# Side-chain swaps in a minibinder against YkgD

The starting design was an 87-residue, three-helix minibinder modelled against YkgD, a transcriptional regulator from Enterobacteriaceae.

Target sequence: MEYNWLREAIPFLQQESRSAMPGVDALCSQICATFFTLAVREWIAQVNTEKNILSLLLHPRLGAVIQQMLEMPGHAWTVESLASIAHMSRASFAQLFRDVSGTTPLAVLTKLRLQIAAQMFSREMLPVVVIAESVGYASESSFHKAFVREFGCTPGEYRERVRQLAP

Starting design: MEEFKRNFAKDFYYYYRLAKVAANIQLETANPETRKDLEEFKREISELDDEFRRLEANPSSAEEYVEVLEKMLRAVIRLIEKQKERR

Predicted starting complex, target first:
């Protein structure tokens, strides 16, 4: 592991961000995306010793699938459409996904949707139903049940707790 | 300048999601000391999100947005360093 390059990137980004040159915002954005992704992958590589969901982020083909789920959680993903991202048949994709992570693509999708919804409660003043729909739930009822199973409390309770902890 | 804000906001939200998800997944199997480090990391990321929202609500420069990202990168580095100290 060589995270020292992360420390070297910071002065470079600071210098580039002060430039008035054309395209500096696009360049900084792309470089920031790359460095942060590499930093998180380095962190995960150091701690991950078993097959689990984090192993998907490190996988050369399945990492792209996880990225799509994170970027577009509300999209009507199916095992077939996810397999297409990985350039695999449905059967081969489902098997590889289980071999790497120990679980299924749709179970991972459910977990990611709930995690993103929880993040939105701290960022957005939107009704619970709107947030649920944005992450791909057709009904607030099914979202509520899944959220309680994942977090041990209701969406409303979760939102209240994160707001009270804000400085 | 406005285009930079849209590009940076899109990338920041992806990184925010990624960092939080990875931390929460790791917490499912964390020992007490690692759990403490991860909860502190999540607090740091949440505070940076608050700072980012303040930048979005006010006139701000590209440099200010890069400073938020710098702080996020430093938070990840600190987490890596703490984990190495435990080995």
């Amino acid at each position: 592991m060589e995270y020292n390059w992360l420390r070297e990137a910071i002065p470079f980004l600071q210098q580039e961000s002060r430039s008035a040159m054309p395209g500096v915002d696009a360049l900084c954005s792309q470089i920031c995306a790359t460095f942060f992704t590499l930093a998180v992958r380095e962190w995960i590589a150091q701690v991950n010793t078993e097959k689990n969901i984090l192993s998907l982020l490190l996988h050369p083909r399945l990492g792209a699938v996880i990225q799509q789920m994170l970027e577009m959680p509300g999209h009507a993903w199916t095992v077939e459409s996810l397999a297409s991202i990985a350039h695999m048949s449905r059967a081969s994709f489902a098997q590889l996904f289980r071999d790497v992570s120990g679980t299924t693509p749709l179970a991972v999708l459910t977990k990611l949707r709930l995690q993103i919804a929880a993040q939105m409660f701290s960022r957005e003043m939107l009704p619970v139903v709107v947030i649920a729909e944005s992450v791909g739930y057709a009904s607030e009822s099914s979202f509520h049940k899944a959220f309680v199973r994942e977090f041990g409390c209701t969406p409303g309770e979760y939102r209240e707790r994160v707001r009270q902890l804000a400085p | 300048m406005e285009e930079f804000k849209r590009n940076f906001a899109k990338d920041f939200y992806y990184y925010y999601r990624l960092a939080k998800v990875a931390a929460n997944i790791q917490l499912e199997t964390a020992n007490p000391e690692t759990r403490k480090d991860l909860e502190e990391f999540k607090r740091e990321i949440s505070e940076l999100d608050d700072e980012f929202r303040r930048l979005e609500a006010n006139p701000s420069s590209a440099e200010e947005y890069v400073e938020v990202l710098e702080k996020m990168l430093r938070a990840v580095i600190r987490l890596i360093e703490k984990q190495k100290e435990r080995r």

The binder's first and third helices made most of the interface. Helix 1 ran past target Phe36, Val40 and Trp43 and also faced the stretch from Lys111 to Arg123. Helix 3 lay along the target's N-terminal residues and reached Phe36 and Trp43 as well, while helix 2 touched target Trp43 and Arg123. All structures and effects described here were computed, with each design judged at its interface, and none was measured.

## Round 1: Y14E

The predicted effect of Y14E, in helix 1, was negative. Binder Tyr14 had rested against target Gln67 and Glu71, whereas glutamate found no steady partner, and the hydrogen bond from binder Asp11 to target Ser29 also disappeared. Giving up the ring's packing while placing a negative charge near Glu71 probably accounted for the decline. The starting design remained the current lead.

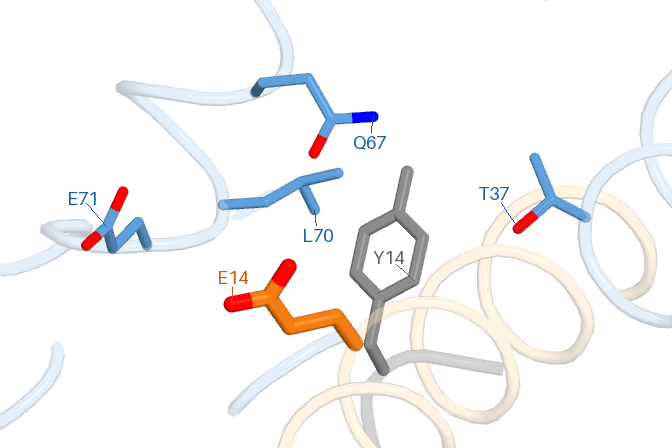
Y14E, with the old side chain in gray, the new one in orange, and target Thr37, Gln67, Leu70 and Glu71 in blue. In every panel, a dashed line is a polar contact in that particular model; the text follows the consensus of the predictions, so the two can differ.

## Round 2: E28K

Reversing a helix 1 charge with E28K had a negative predicted effect. Binder Glu28 had formed a salt bridge with target Lys111 while lying near target Glu150. Lysine inverted this arrangement, pairing with Glu150 but approaching Lys111, so the local contacts offered no clear explanation. Binder Tyr16 also came away from target Gln119 and Arg123, which may have mattered.

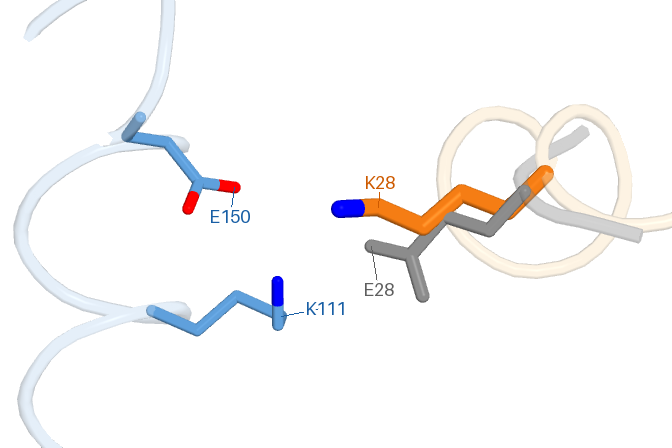
E28K beside target Lys111 and Glu150.

## Round 3: K20W

K20W, also in helix 1, gave a positive predicted effect and became the current lead. Binder Lys20 had touched only target Gln119, while tryptophan covered Ala118 too. Its broad, rigid ring probably buried more of this target helix than a flexible lysine could, outweighing the loss of contact between binder Ile25 and target Ile53.

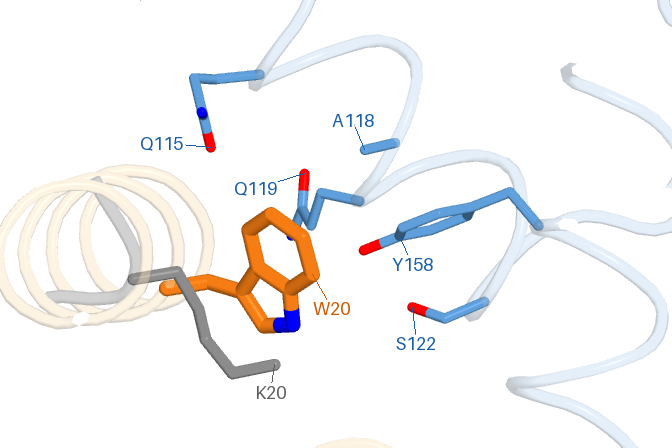
K20W with target Gln115, Ala118, Gln119, Ser122 and Tyr158.

## Round 4: F4K

Near the binder's N-terminus, F4K was neutral in the prediction. Lysine leaned on target Asp25 as phenylalanine had, but the opposite charges formed no salt bridge. The swap seemed to exchange one contact for a comparable one, and the current lead kept Phe4.

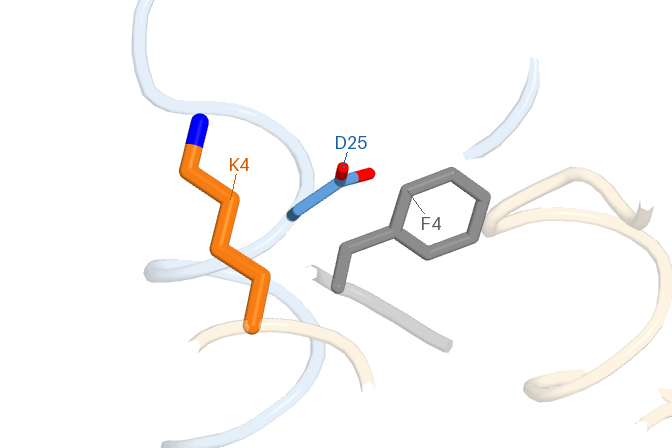
F4K next to target Asp25.

## Round 5: A19M

For A19M, the predicted effect was positive. Binder Ala19, in helix 1, had only grazed target Phe36 and Trp43, whereas methionine reached far enough to pack against Val40 and Trp43. Its flexible, nonpolar chain likely filled space left empty over this hydrophobic patch. Binder Arg17 and Leu18 also gained packing with target Leu70, although hydrogen bonds to target Arg123 and Trp43 were lost elsewhere. Met19 joined Trp20 in the current lead.

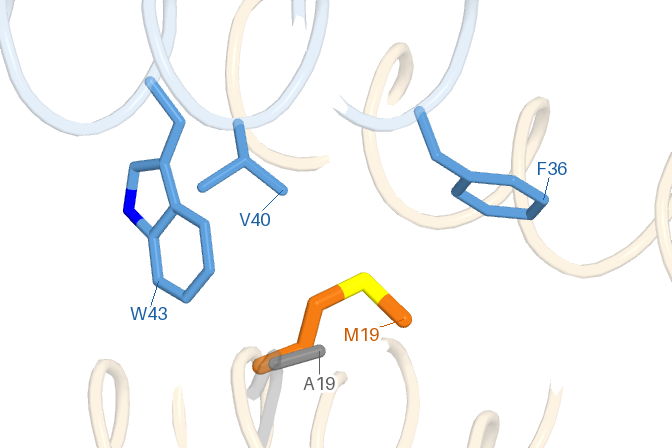
A19M among target Phe36, Val40 and Trp43.

## Round 6: Y14R

The swap Y14R made no appreciable difference to the prediction and was not kept. Binder Tyr14 had touched target Gln67, Leu70 and Glu71, while arginine contacted only Glu71 but formed a salt bridge with it. The charge pair may have repaid the lost packing, something the glutamate of round 1 could not do.

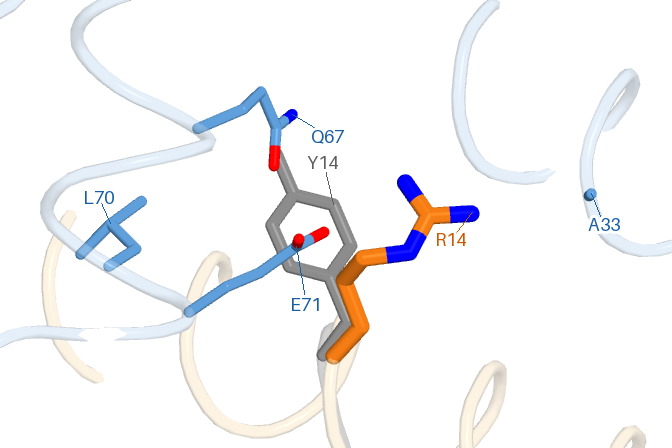
Y14R with target Ala33, Gln67, Leu70 and Glu71.

## Round 7: D49E and I80F

Together, D49E in helix 2 and I80F in helix 3 had a negative predicted effect. Binder Glu49 preserved aspartate's salt bridge to target Arg123. Binder Phe80 kept isoleucine's contacts with target Tyr3, Glu42 and Trp43 and added Ala39 and Gln46, but binder Trp20 lost touch with target Ala118. The larger ring may have disturbed the fit elsewhere, though neither swap was tested alone. Both were dropped.

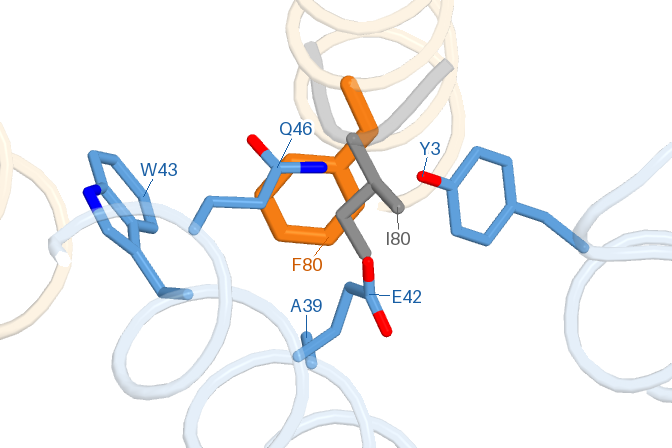
I80F amid target Tyr3, Ala39, Glu42, Trp43 and Gln46.

## Round 8: N24D and R74Q

The pair N24D and R74Q was predicted to be neutral. In helix 1, binder Asn24 had hydrogen-bonded to target Gln115, whereas aspartate paired with target Lys111, close to the like charge of Glu150. In helix 3, binder Gln74 gave up arginine's contact with target Ile10. The binder also shifted on the target, bringing its Met1 against target Ser17 and Val24. Gains and losses apparently balanced, and the current lead stood.

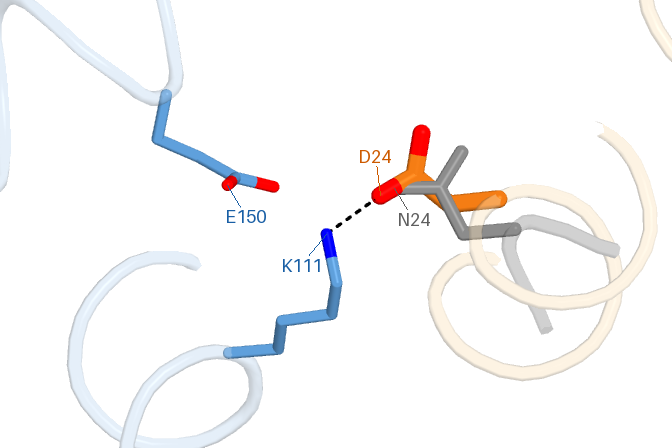
N24D near target Lys111 and Glu150, with the old binder laid onto the new pose.

## Round 9: D49A

Trimming a helix 2 side chain with D49A had a neutral predicted effect. Binder Asp49 had packed against target Arg123 and formed a salt bridge with it, while alanine made no lasting contact. The bridge therefore seemed to contribute little, as is common when pairing two charges only just repays the cost of removing their water. The current lead retained Asp49.

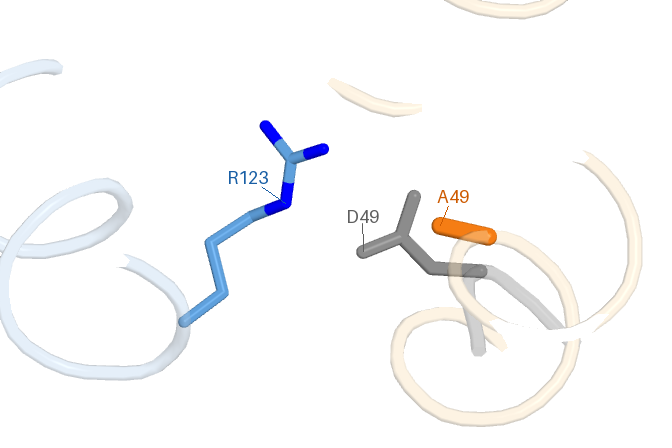
D49A opposite target Arg123.

## Round 10: A62R

A positive predicted effect followed A62R in helix 3. Binder Ala62 had scarcely reached target Asp25. Arginine formed a salt bridge with it, hydrogen-bonded to the backbone of target Ser17, and lay against Ser17, Val24 and Cys28. The site probably suited a long side chain able to pack along its stem and make polar bonds at its tip. Contacts at the start of helix 1 rearranged too, with binder Phe4 replacing Phe8 against target Cys28 and Ser29. Arg62 was carried forward.

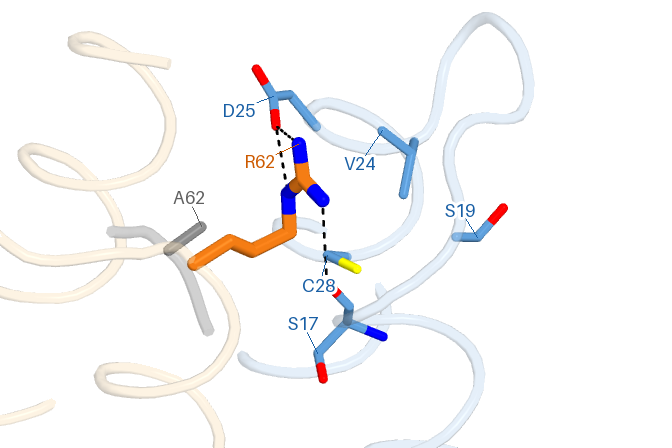
A62R with target Ser17, Ser19, Val24, Asp25 and Cys28.

## Round 11: M19W and D49Y

Combining M19W with D49Y produced a negative predicted effect, and neither was retained. Binder Trp19 added target Phe36 and Ala39 to methionine's contacts with Val40 and Trp43. Binder Tyr49 replaced the salt bridge to target Arg123 with a hydrogen bond. Meanwhile, binder Phe8, Tyr15 and Trp20 lost their packing with target Phe36, Thr37 and Ala118, respectively. Tryptophan may have been too bulky for a space that suited methionine, but a cost from the tyrosine could not be excluded.

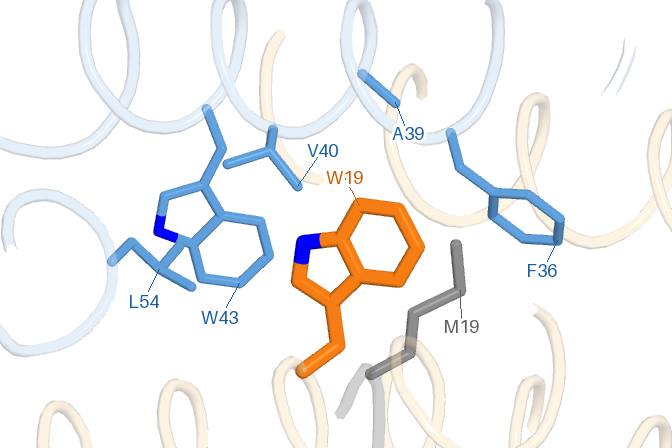
M19W among target Phe36, Ala39, Val40, Trp43 and Leu54.

## Round 12: R62H and L73I

In helix 3, the joint predicted effect of R62H and L73I was negative. Binder His62 still touched target Ser17 but lacked arginine's hydrogen bond to that residue's backbone, its salt bridge to Asp25 and its packing with Val24 and Cys28. Binder Ile73 met target Leu6 and Phe35 just as leucine had. The shorter, mostly uncharged histidine was thus the likelier cause, although the swaps were not separated. The current lead was unchanged.

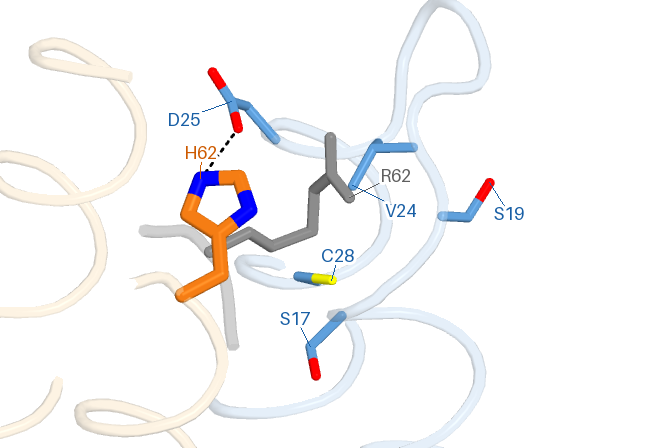
R62H with target Ser17, Ser19, Val24, Asp25 and Cys28.

## Round 13: L69G and E70V

The neighbouring helix 3 swaps L69G and E70V had a positive predicted effect, and both entered the current lead. Binder Leu69 had packed against target Cys32 and Phe36, which glycine hardly reached. Binder Val70 lost glutamate's hydrogen bond to target Gln14 but nestled against both Ile10 and Gln14. Elsewhere, binder Glu67 and Gln26 gained hydrogen bonds to target Gln14 and Trp43, respectively, and binder Leu73 met target Phe36.

Valine may have offered a better nonpolar partner for Ile10, or removing leucine may have let the helix settle differently. Since glycine usually destabilizes helices and here gave up packing, its role was unclear, and the credit belonged to the pair.

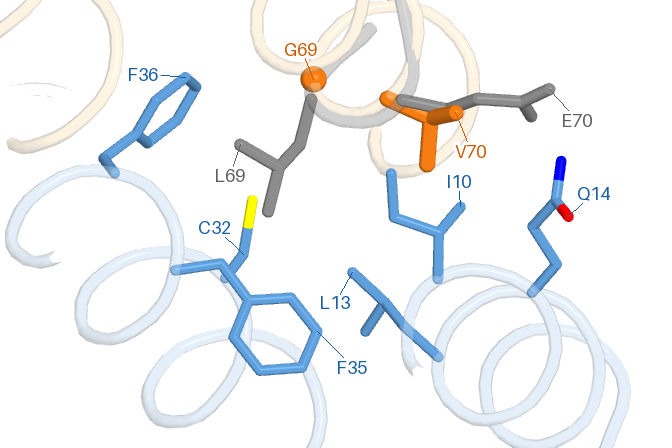
E70V and L69G with target Ile10, Leu13, Gln14, Cys32, Phe35 and Phe36.

## Round 14: V70T

With V70T, the predicted effect was neutral. Threonine, similar in shape to binder Val70, kept the contacts with target Ile10 and Gln14 and added a hydrogen bond to Gln14. That bond may have merely offset the cost of burying a hydroxyl group. Valine stayed in the current lead.

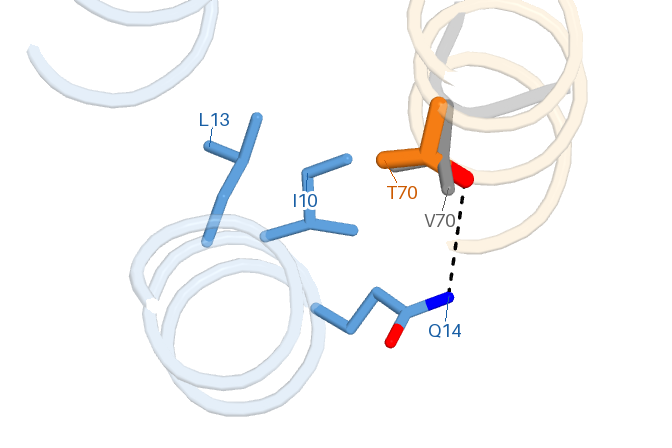
V70T beside target Ile10, Leu13 and Gln14.

## Round 15: E67K

The helix 3 charge reversal E67K left the prediction essentially unchanged and was not adopted. Binder Glu67 had hydrogen-bonded to target Gln14, while lysine held no consistent contact. This suggested that the bond, which had appeared in round 13, was not the main source of that round's gain.

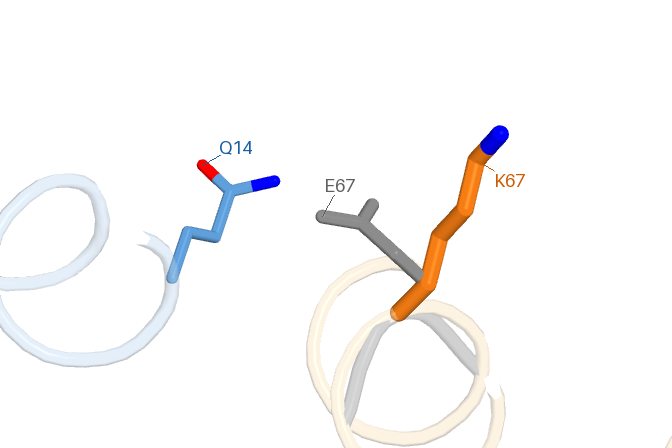
E67K near target Gln14.

## Round 16: W20I

Back in helix 1, W20I had a negative predicted effect. Binder Trp20 had spread across target Gln115, Ala118 and Gln119, but isoleucine kept steady contact with none of them. Binder Asp49 and Arg53 also lost interactions with target Arg123. Taken with the earlier lysine, this implied that the site rewarded a broad ring more than length or hydrophobicity alone. Trp20 was retained.

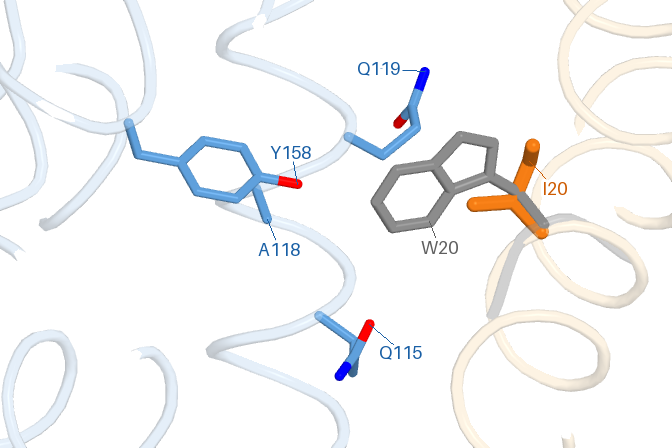
W20I with target Gln115, Ala118, Gln119 and Tyr158.

## The design with A19M, K20W, A62R, L69G and E70V

The best design in the series came from round 13. Relative to the start, the combined predicted effect of its five swaps was strongly positive, and its interface was modelled with confidence.

Final design: MEEFKRNFAKDFYYYYRLMWVAANIQLETANPETRKDLEEFKREISELDDEFRRLEANPSSREEYVEVGVKMLRAVIRLIEKQKERR

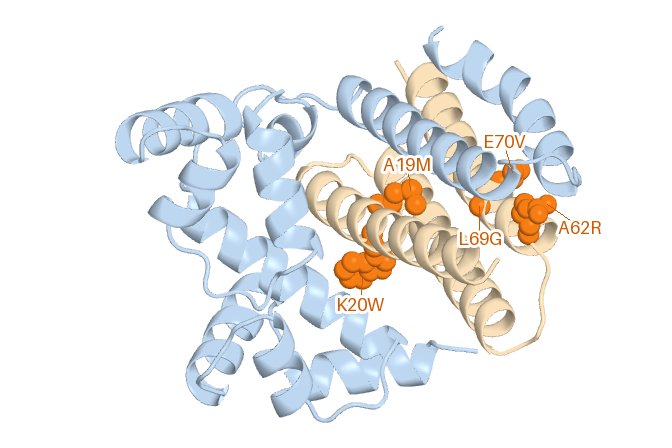
The whole final complex, with the target in pale blue, the binder in pale orange, and side chains that differ from the start as orange spheres.

## What YkgD wants from a binder

The predictions favored nonpolar coverage of target Phe36, Val40 and Trp43, supplied by binder Tyr15, Leu18, Met19, Phe41, Met72, Leu73, Val76, Leu79 and Ile80. Single swaps supported three choices in the binder: a flexible hydrophobic chain at position 19, a broad aromatic ring at 20 against target Ala118 and Gln119, and a long, positively charged chain at 62 reaching target Asp25 and the Ser17 backbone. Binder Gly69 and Val70 were favored as a pair, with threonine serving about as well at 70. Binder position 14 accepted tyrosine or arginine beside target Glu71, while the polar contacts of binder Asp49 and Glu67 appeared dispensable.

The predictions disfavored glutamate at binder position 14, lysine at 28 and isoleucine in place of tryptophan at 20. Histidine at 62, tryptophan at 19 and phenylalanine at 80 also warranted caution, though each was tested only alongside another swap. The last two touched more of the target locally while contacts elsewhere were lost, so added bulk seemed useful only where the rest of the interface could accommodate it.